# Nanobody design against a cyanobacterial endonuclease domain-containing protein

The target was an endonuclease domain-containing protein from Cyanobacteriota, possibly a single domain of it: MTDLDLSLLSGRNRRIPEILLQRARELRLRQTTAECILWECLRSRRLHGFKFRRQHNIGRFIADFYCHEAKLVIELDGLVHKRQPEKDAERDAWMQACGLKVLRFENRRVFDDIEEVLEDIGRCLPG

The starting nanobody, numbered sequentially along the chain: QVQLVESGGGLVQPGGSLRLSCVASGFTLSEIIMNWFRQAPGKEREFVAGVILGESLPYYADSVKGRFTVSRDDAKNTVYLQMNSLKPEDTGVYYCKRLLGLLVPRLWGQGTQVTVSS

The predicted pose of the binder on its target:
């Protein structure tokens, strides 16, 4: 998501072009929807009986999804995440140093290839 | 017995409309995800549209946004796909599928044929 949500609009930018506002809303909706789709598939131990938590604190970071039994962190990458690749690499390195596995998926895969996403996650679960 | 049955396909001219139905048996349309996929001859199945029923949150492939609409009728245990402004590229067999986490490949119903041709 772009940061068009009025941080630059302290009363002097009277309007954001409608097409940019529409695109910002669409990007946020796609990111939220992808998270909801994957959560619906993971919640209530639906994936091989493992418990996943949503928006879980790990140190100073918040993981999109986390399974403690597998030490597995799952991250969904939207356009917002892609604008900070160096910070993502530092976060992933820190988590790996703590013994956590990190799987990262593009939001597009959740819409188009959700079964493959679930299979990839399943391969990282013990047993 | 869990079943999903698709219907409503047919032959239509470009620019026309069809409404597909996905009737569920053996479960209720709450707290699940229902997806529509399609498969054109010689191609892999592709995602078309879906809905997170617990949130009443529809979502669409880019190729159908603005033309297709997902809706539901809980009394009939049915999810609908309203397809407007149909194009020849929309031709294929349309399937609905329920998602409940990582499930062994689910029975794809027989599907319903949609053909868009002049």
């Amino acid at each position: 998501m772009t940061d068009l949500d009025l941080s630059l609009l302290s009363g002097r930018n009277r309007r954001i072009p409608e097409i940019l506002l529409q695109r910002a809303r669409e990007l946020r909706l796609r990111q939220t929807t992808a998270e909801c789709i994957l959560w619906e598939c993971l919640r209530s131990r639906r994936l091989h009986g493992f418990k996943f938590r949503r928006q879980h604190n790990i140190g100073r970071f918040i993981a999109d999804f986390y399974c403690h039994e597998a030490k597995l962190v799952i991250e969904l990458d939207g356009l917002v995440h892609k604008r900070q690749p160096e910070k993502d690499a530092e976060r992933d390195a820190w988590m790996q140093a703590c013994g956590l596995k990190v799987l990262r998926f593009e939001n597009r895969r959740v819409f188009d290839d959700i079964e493959e996403v679930l299979e990839d996650i399943g391969r990282c679960l013990p047993g | 017995q869990v079943q999903l049955v698709e219907s409503g396909g047919g032959l239509v001219q470009p620019g026309g409309s069809l409404r597909l139905s996905c009737v569920a048996s053996g479960f209720t349309l709450s707290e699940i995800i229902m997806n529509w996929f399609r498969q054109a001859p010689g191609k892999e199945r592709e995602f078309v549209a879906g809905v997170i029923l617990g949130e009443s949150l529809p979502y669409y492939a880019d190729s159908v946004k603005g033309r297709f609409t997902v809706s539901r009728d809980d009394a009939k245990n049915t999810v609908y796909l309203q397809m407007n402004s149909l194009k020849p590229e929309d031709t294929g067999v349309y399937y609905c599928k329920r998602l409940l986490g990582l499930l062994v490949p689910r029975l794809w119903g027989q599907g319903t044929q949609v053909t868009v041709s002049s």

All structures and outcomes here are a model's predictions, plausible but never checked by experiment.

## The binder's CDR3 and CDR2

The first variant, Lys97Gly/Leu99Tyr/Leu100Trp, changed CDR3 in a starting design that had no reliable placement on the target, and so no assignable contacts. Computed binding went down. The variant could not be placed reliably either, leaving no structural explanation, and the start remained the baseline.

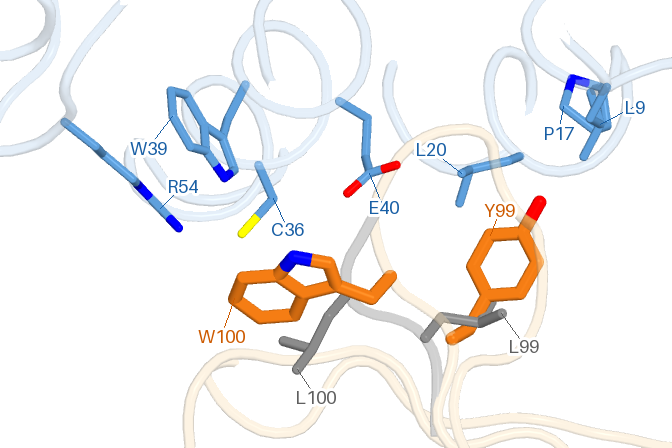
Leu99Tyr and Leu100Trp near target Leu20, Trp39 and Glu40, with the old binder laid onto the new pose (old side chains gray, new orange, target blue). In every panel, a dashed line is a polar contact in that particular model; the text follows the consensus of the predictions, so the two can differ.

Gly54Arg put a long, positive side chain into CDR2, where the glycine had no defined partner. This variant was predicted to bind far more tightly and became the baseline. Arg54 lay against target Glu40 and Arg43 and formed a salt bridge with Glu40. That bridge probably helped settle the binder into one pose, despite the like charge of Arg43 nearby.

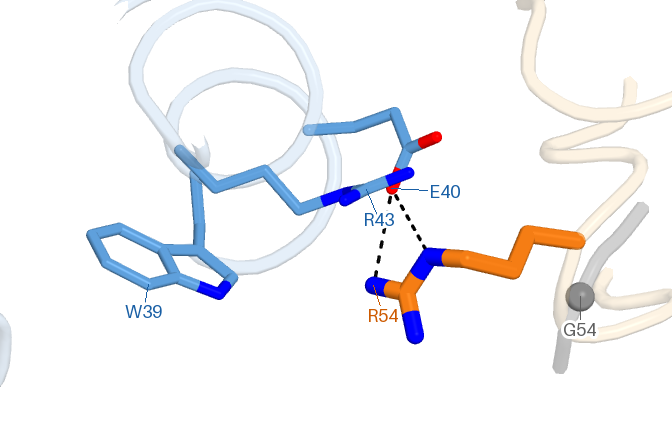
Gly54Arg with target Trp39, Glu40 and Arg43.

Arg54Lys kept the charge but replaced the group that paired with target Glu40. The predicted effect was strongly negative. Lys54 lost the packing and the salt bridge while staying close to target Arg43, and binder Arg106 lost its bridge to target Glu119. Positive charge alone was evidently insufficient; arginine's flat, branched head may have reached Glu40 in a way that lysine's amine could not.

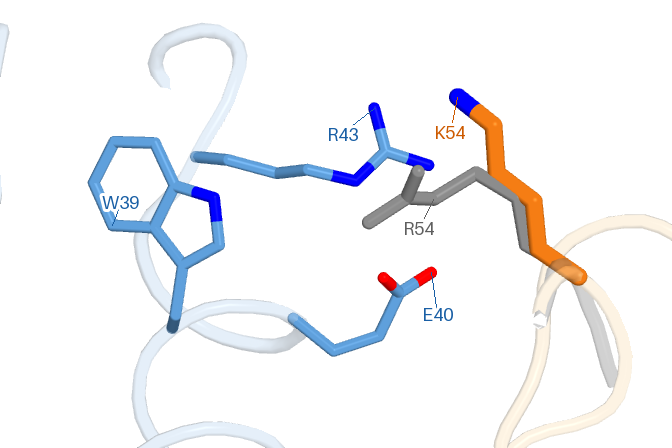
Arg54Lys beside target Trp39, Glu40 and Arg43.

## The target helices around Glu40 and Glu115

In the Arg54 baseline, binder Ile32 grazed target Glu40, Ile33 rested on target Ile37 and Glu40, and Arg106 formed salt bridges with target Glu115 and Glu119. With Ile32Val/Ile33Val/Arg106Gln, computed binding fell. Val32 had no lasting contact, Val33 kept only Glu40, and Gln106 touched Glu115 without either bridge. Lost hydrophobic reach, lost charge pairing or both could have been responsible.

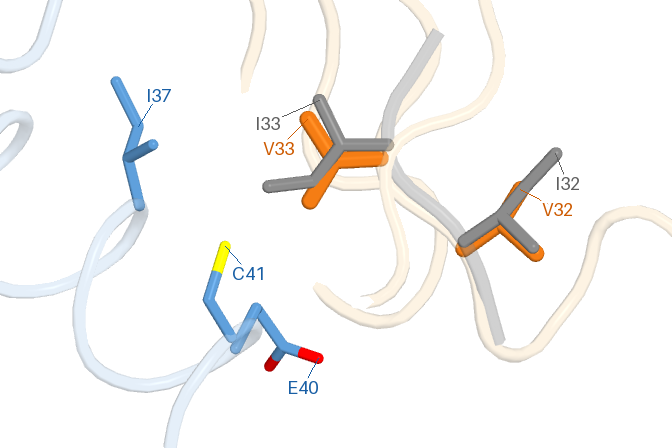
Ile32Val and Ile33Val with target Ile37, Glu40 and Cys41.

Ile52Leu/Arg54Asn/Leu99Phe altered the binder's contacts with target Cys36, Ile37 and Glu40 (Ile52), Glu40 and Arg43 (Arg54), and Cys41 and Ile114 (Leu99). Predicted binding was about the same, so the baseline stayed. Leu52 kept the same partners, Asn54 hydrogen-bonded to Glu40, and Phe99 lay on target Ile114, Glu115 and Leu118, while other contacts came and went. A neutral hydrogen bond may have stood in for the salt bridge, though the other changes could have masked a cost.

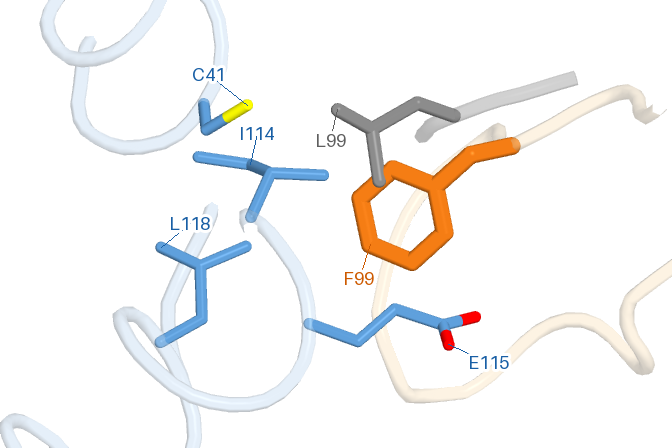
Leu99Phe among target Cys41, Ile114, Glu115 and Leu118.

## The target loop around Arg46

Next came Glu31Ala/Pro58Thr/Leu102Asn. Binder Glu31 had salt bridges to target Arg43 and Arg46, Pro58 had no regular partner, and Leu102 sat against target Leu47, His48, Leu118 and Glu119. Computed binding hardly moved, and the changes were not kept. Ala31 lost the bridges but retained a backbone hydrogen bond to Arg46. Asn102 gave up Leu118 and Glu119 and gained hydrogen bonds to His48. Either gains balanced losses, or the Glu31 bridges were worth little.

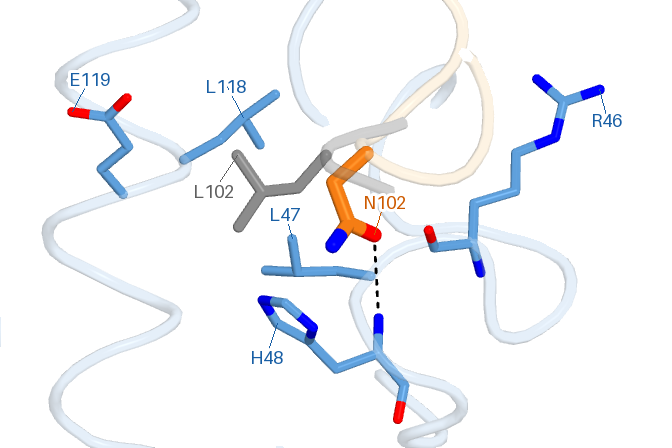
Leu102Asn with target Arg46, Leu47, His48, Leu118 and Glu119.

Lys97Val/Gly101Leu/Arg106Lys replaced a lysine paired with target Glu115, a glycine brushing target Arg46, and the arginine bridging target Glu115 and Glu119. The variant was predicted to bind more weakly. Leu101 did lean on Arg46, but Val97 made no stable contact and Lys106 bridged only Glu115. Binder Leu99 also lost target Cys41, and binder Leu102 lost Glu119. Poorer pairing with this acidic patch was a plausible cause.

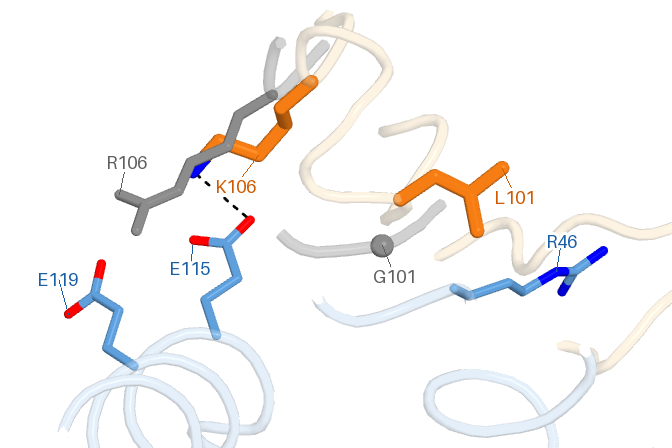
Gly101Leu and Arg106Lys with target Arg46, Glu115 and Glu119.

Leu29Gly/Ser30Gly/Gly101Glu changed two CDR1 residues with no persistent target contact, along with that same glycine beside target Arg46. The predicted effect was positive, and this became the baseline. Glu101 rested against Arg46, an opposite charge, though without a salt bridge. Binder Ile32 now packed against target Glu40 and Arg46, framework Phe37 met target Asp112, and binder Glu31 lost its bonds to Arg43 and Arg46. The flexible glycines may have let CDR1 resettle, but their effect could not be separated from that of Glu101.

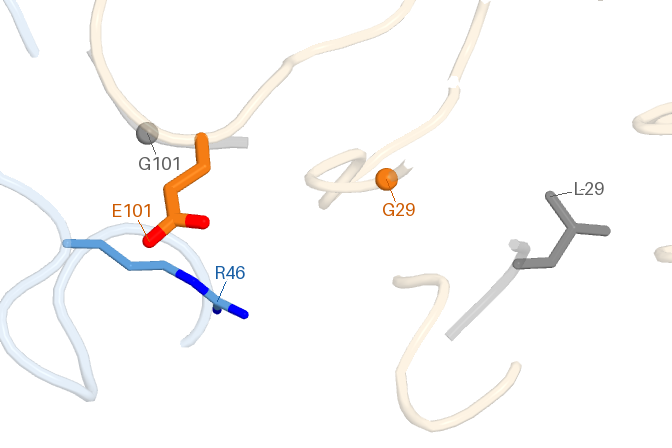
Leu29Gly and Gly101Glu, shown with target Arg46.

## The surface around target Ile37 and Cys41

Ile32Tyr/Tyr59Pro/Arg106His involved all three CDRs. Ile32 had lain on target Glu40 and Arg46, Tyr59 had covered target Thr33, Ile37 and Phe111, and Arg106 had bridged target Glu115 and Glu119. Computed binding dropped sharply. No dependable pose remained, so new contacts could not be read. Proline removed a broad aromatic surface and may have distorted the backbone, but crowding by Tyr32 or the loss of arginine's charge could also have contributed.

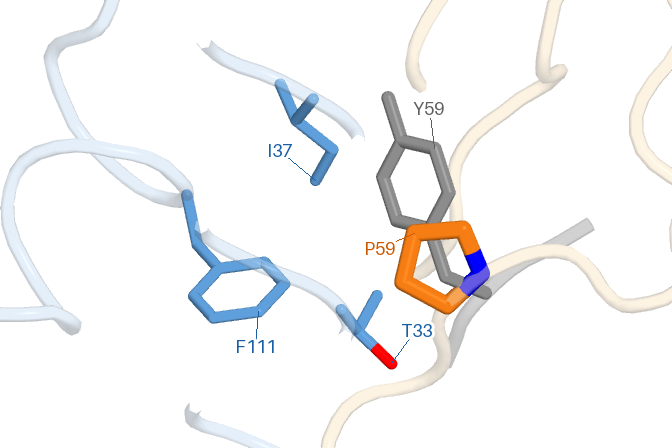
Tyr59Pro near target Thr33, Ile37 and Phe111, with the variant laid onto the earlier design's pose.

Ile32Leu/Ile33Leu/Leu102Asp again changed the residue on target Glu40 and Arg46. In this baseline, binder Ile33 only skimmed target Ile37 and Cys41, and binder Leu102 just reached Arg46. The variant was predicted to bind more tightly, and all three changes were carried forward.

Leu32 kept both partners, Leu33 settled against target Ile37 and Ile114, and Asp102 had no lasting contact. CDR3 contacts also shifted: Leu103 gained target Cys41 and Arg46 and Pro105 gained target Glu115, while Leu99 loosened from target Glu115 and Leu118 and Glu101 left Arg46. Leucine's different branching may have suited the hydrophobic patch at position 33, although the CDR3 rearrangement was another candidate.

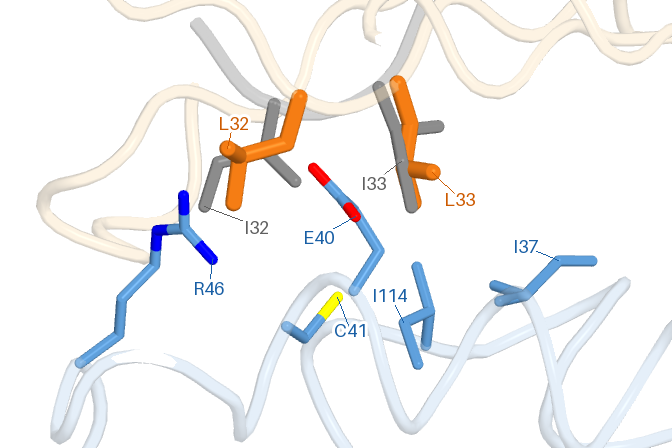
Ile32Leu and Ile33Leu with target Ile37, Glu40, Cys41, Arg46 and Ile114.

Leu103Ile/Val104Ile/Arg106Tyr replaced a leucine nestled against target Cys41, Arg46 and Leu47, plus two residues that by now only brushed target Glu115. The predicted effect was large and negative. Ile103 made just glancing contact with target Leu47 and Leu118, and Ile104 had no steady partner. Tyr106 lay on Glu115, which binder Pro105 lost. Isoleucine branches close to the backbone and may have fitted the Leu103 site poorly, though that change was not tested alone.

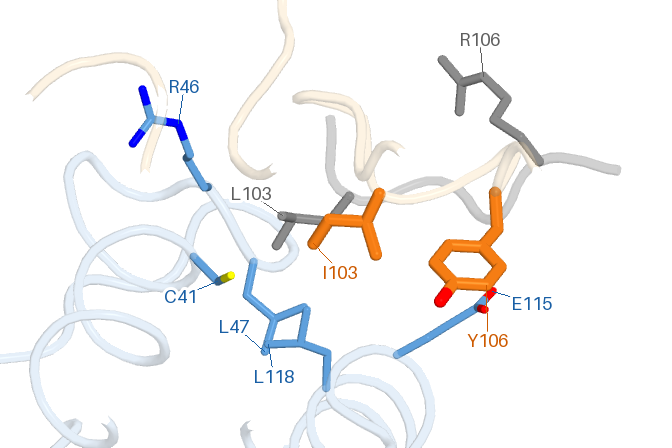
Leu103Ile and Arg106Tyr with target Cys41, Arg46, Leu47, Glu115 and Leu118.

## CDR2 at target Glu40, CDR3 at target Cys41

In Glu31Ala/Arg54Ser/Glu55Thr, the old Glu31 no longer had a stable partner, Arg54 bridged target Glu40 beside target Arg43, and Glu55 sat near the like charge of Glu40. Computed binding was essentially unchanged, and the baseline was retained. Ser54 hydrogen-bonded to Glu40, Ala31 and Thr55 made no lasting contact, and binder Tyr60 gained a backbone hydrogen bond to target Arg30. Alongside the asparagine and lysine results, this suggested that a direct polar bond to Glu40 mattered more than charge at position 54.

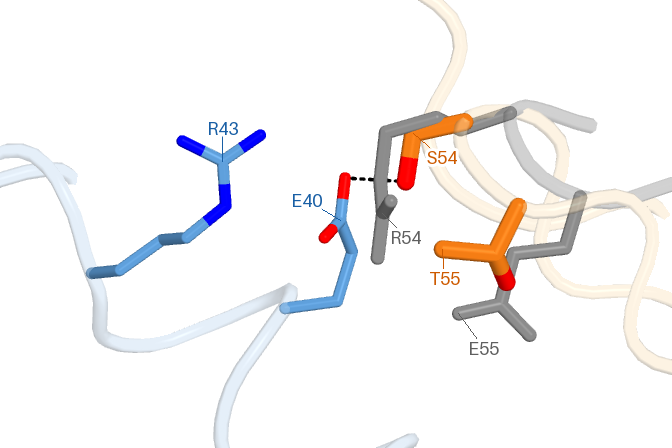
Arg54Ser and Glu55Thr with target Glu40 and Arg43.

Leu99Pro/Val104Thr/Arg106Leu changed three lightly engaged residues. All grazed target Glu115, and Leu99 also skimmed target Cys41, Ile114 and Leu118. This variant was predicted to bind more weakly. Pro99 and Leu106 only brushed Glu115, and Thr104 lost touch, while binder Glu55 no longer sat near target Glu40. The contacts explained little; proline may have restricted the shape of CDR3.

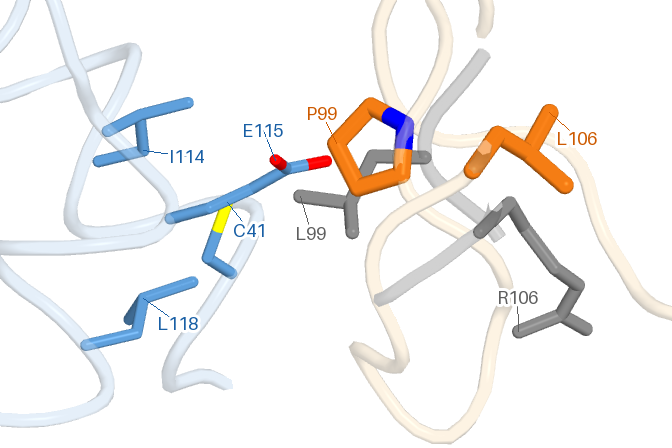
Leu99Pro and Arg106Leu with target Cys41, Ile114, Glu115 and Leu118.

Leu33Ile/Ile52Val/Leu103Met reshaped the side chains on target Ile37 and Ile114 (Leu33), Cys36, Ile37 and Glu40 (Ile52), and Cys41, Arg46 and Leu47 (Leu103). Computed binding went down. Ile33 lost Ile114, Val52 lost Cys36, Met103 moved to target Leu118, and binder Pro105 came off target Glu115. The poorer fit apparently outweighed a new salt bridge from binder Glu101 to Arg46 and a contact between framework Phe47 and target Asp112.

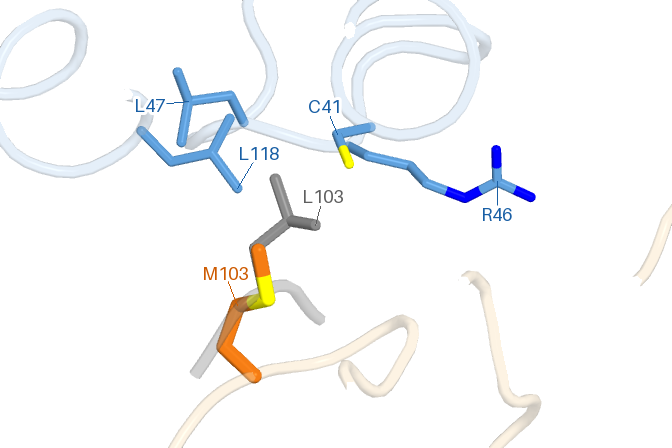
Leu103Met with target Cys41, Arg46, Leu47 and Leu118.

Glu55Thr, on its own, replaced the binder glutamate lying near target Glu40. The predicted effect was about neutral, and the change was not kept. Thr55 had no stable contact, and framework Phe47 gained target Asp112. Repulsion between the two glutamates had probably cost little.

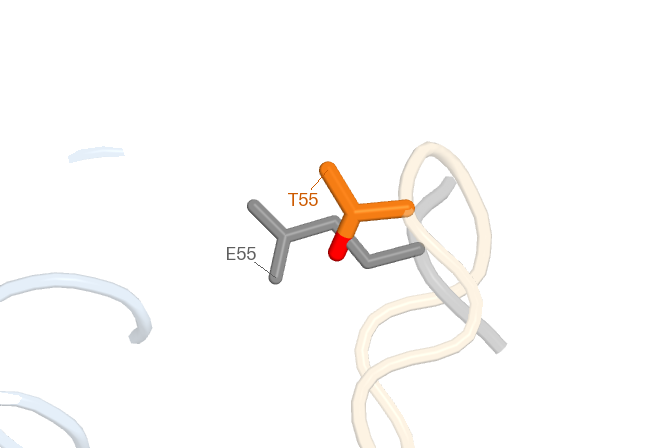
Glu55Thr, with no target residue close enough to draw.

## The interface as a whole

The best design combined Leu29Gly/Ser30Gly/Ile32Leu/Ile33Leu/Gly54Arg/Gly101Glu/Leu102Asp. It had a confidently modelled interface and was predicted to bind far more tightly than the start.

Its sequence: QVQLVESGGGLVQPGGSLRLSCVASGFTGGELLMNWFRQAPGKEREFVAGVILRESLPYYADSVKGRFTVSRDDAKNTVYLQMNSLKPEDTGVYYCKRLLEDLVPRLWGQGTQVTVSS

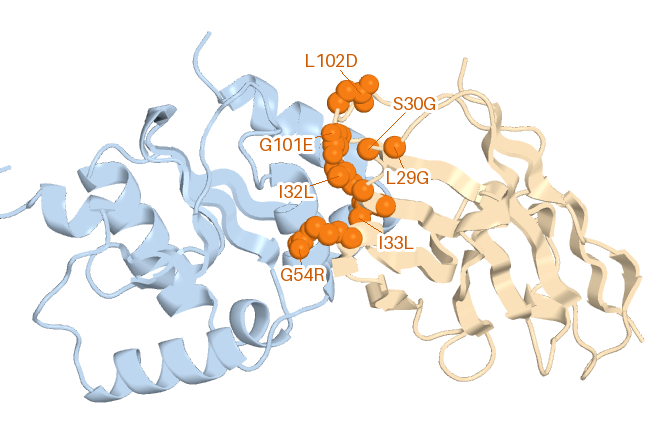
The final complex, with the target pale blue, the binder pale orange and side chains that differ from the start as orange spheres.

The predictions favored a direct polar bond from binder position 54 to target Glu40. Arginine gave the only gain traced to a single change, and asparagine and serine were tolerated in combinations.

They also favored closely fitted hydrophobic side chains: Leu33 on target Ile37 and Ile114, Ile52 on target Cys36 and Ile37, Tyr59 on target Thr33, Ile37 and Phe111, Leu32 on target Glu40 and Arg46, and Leu103 on target Cys41, Arg46 and Leu47. Framework Phe37 and Phe47 covered target Asp112 and Phe111, respectively, while binder Lys97 supplied a salt bridge to target Glu115 and Pro105 packed against it.

The predictions argued against lysine or glycine at 54. With less certainty, because the changes came in groups, they disfavored valine at 33 or 52, isoleucine or methionine at 103, proline at 59 or 99, and removing Lys97. Every variant that replaced Arg106 was also predicted to bind more weakly, even after its contact had become slight, so keeping it was the safer choice.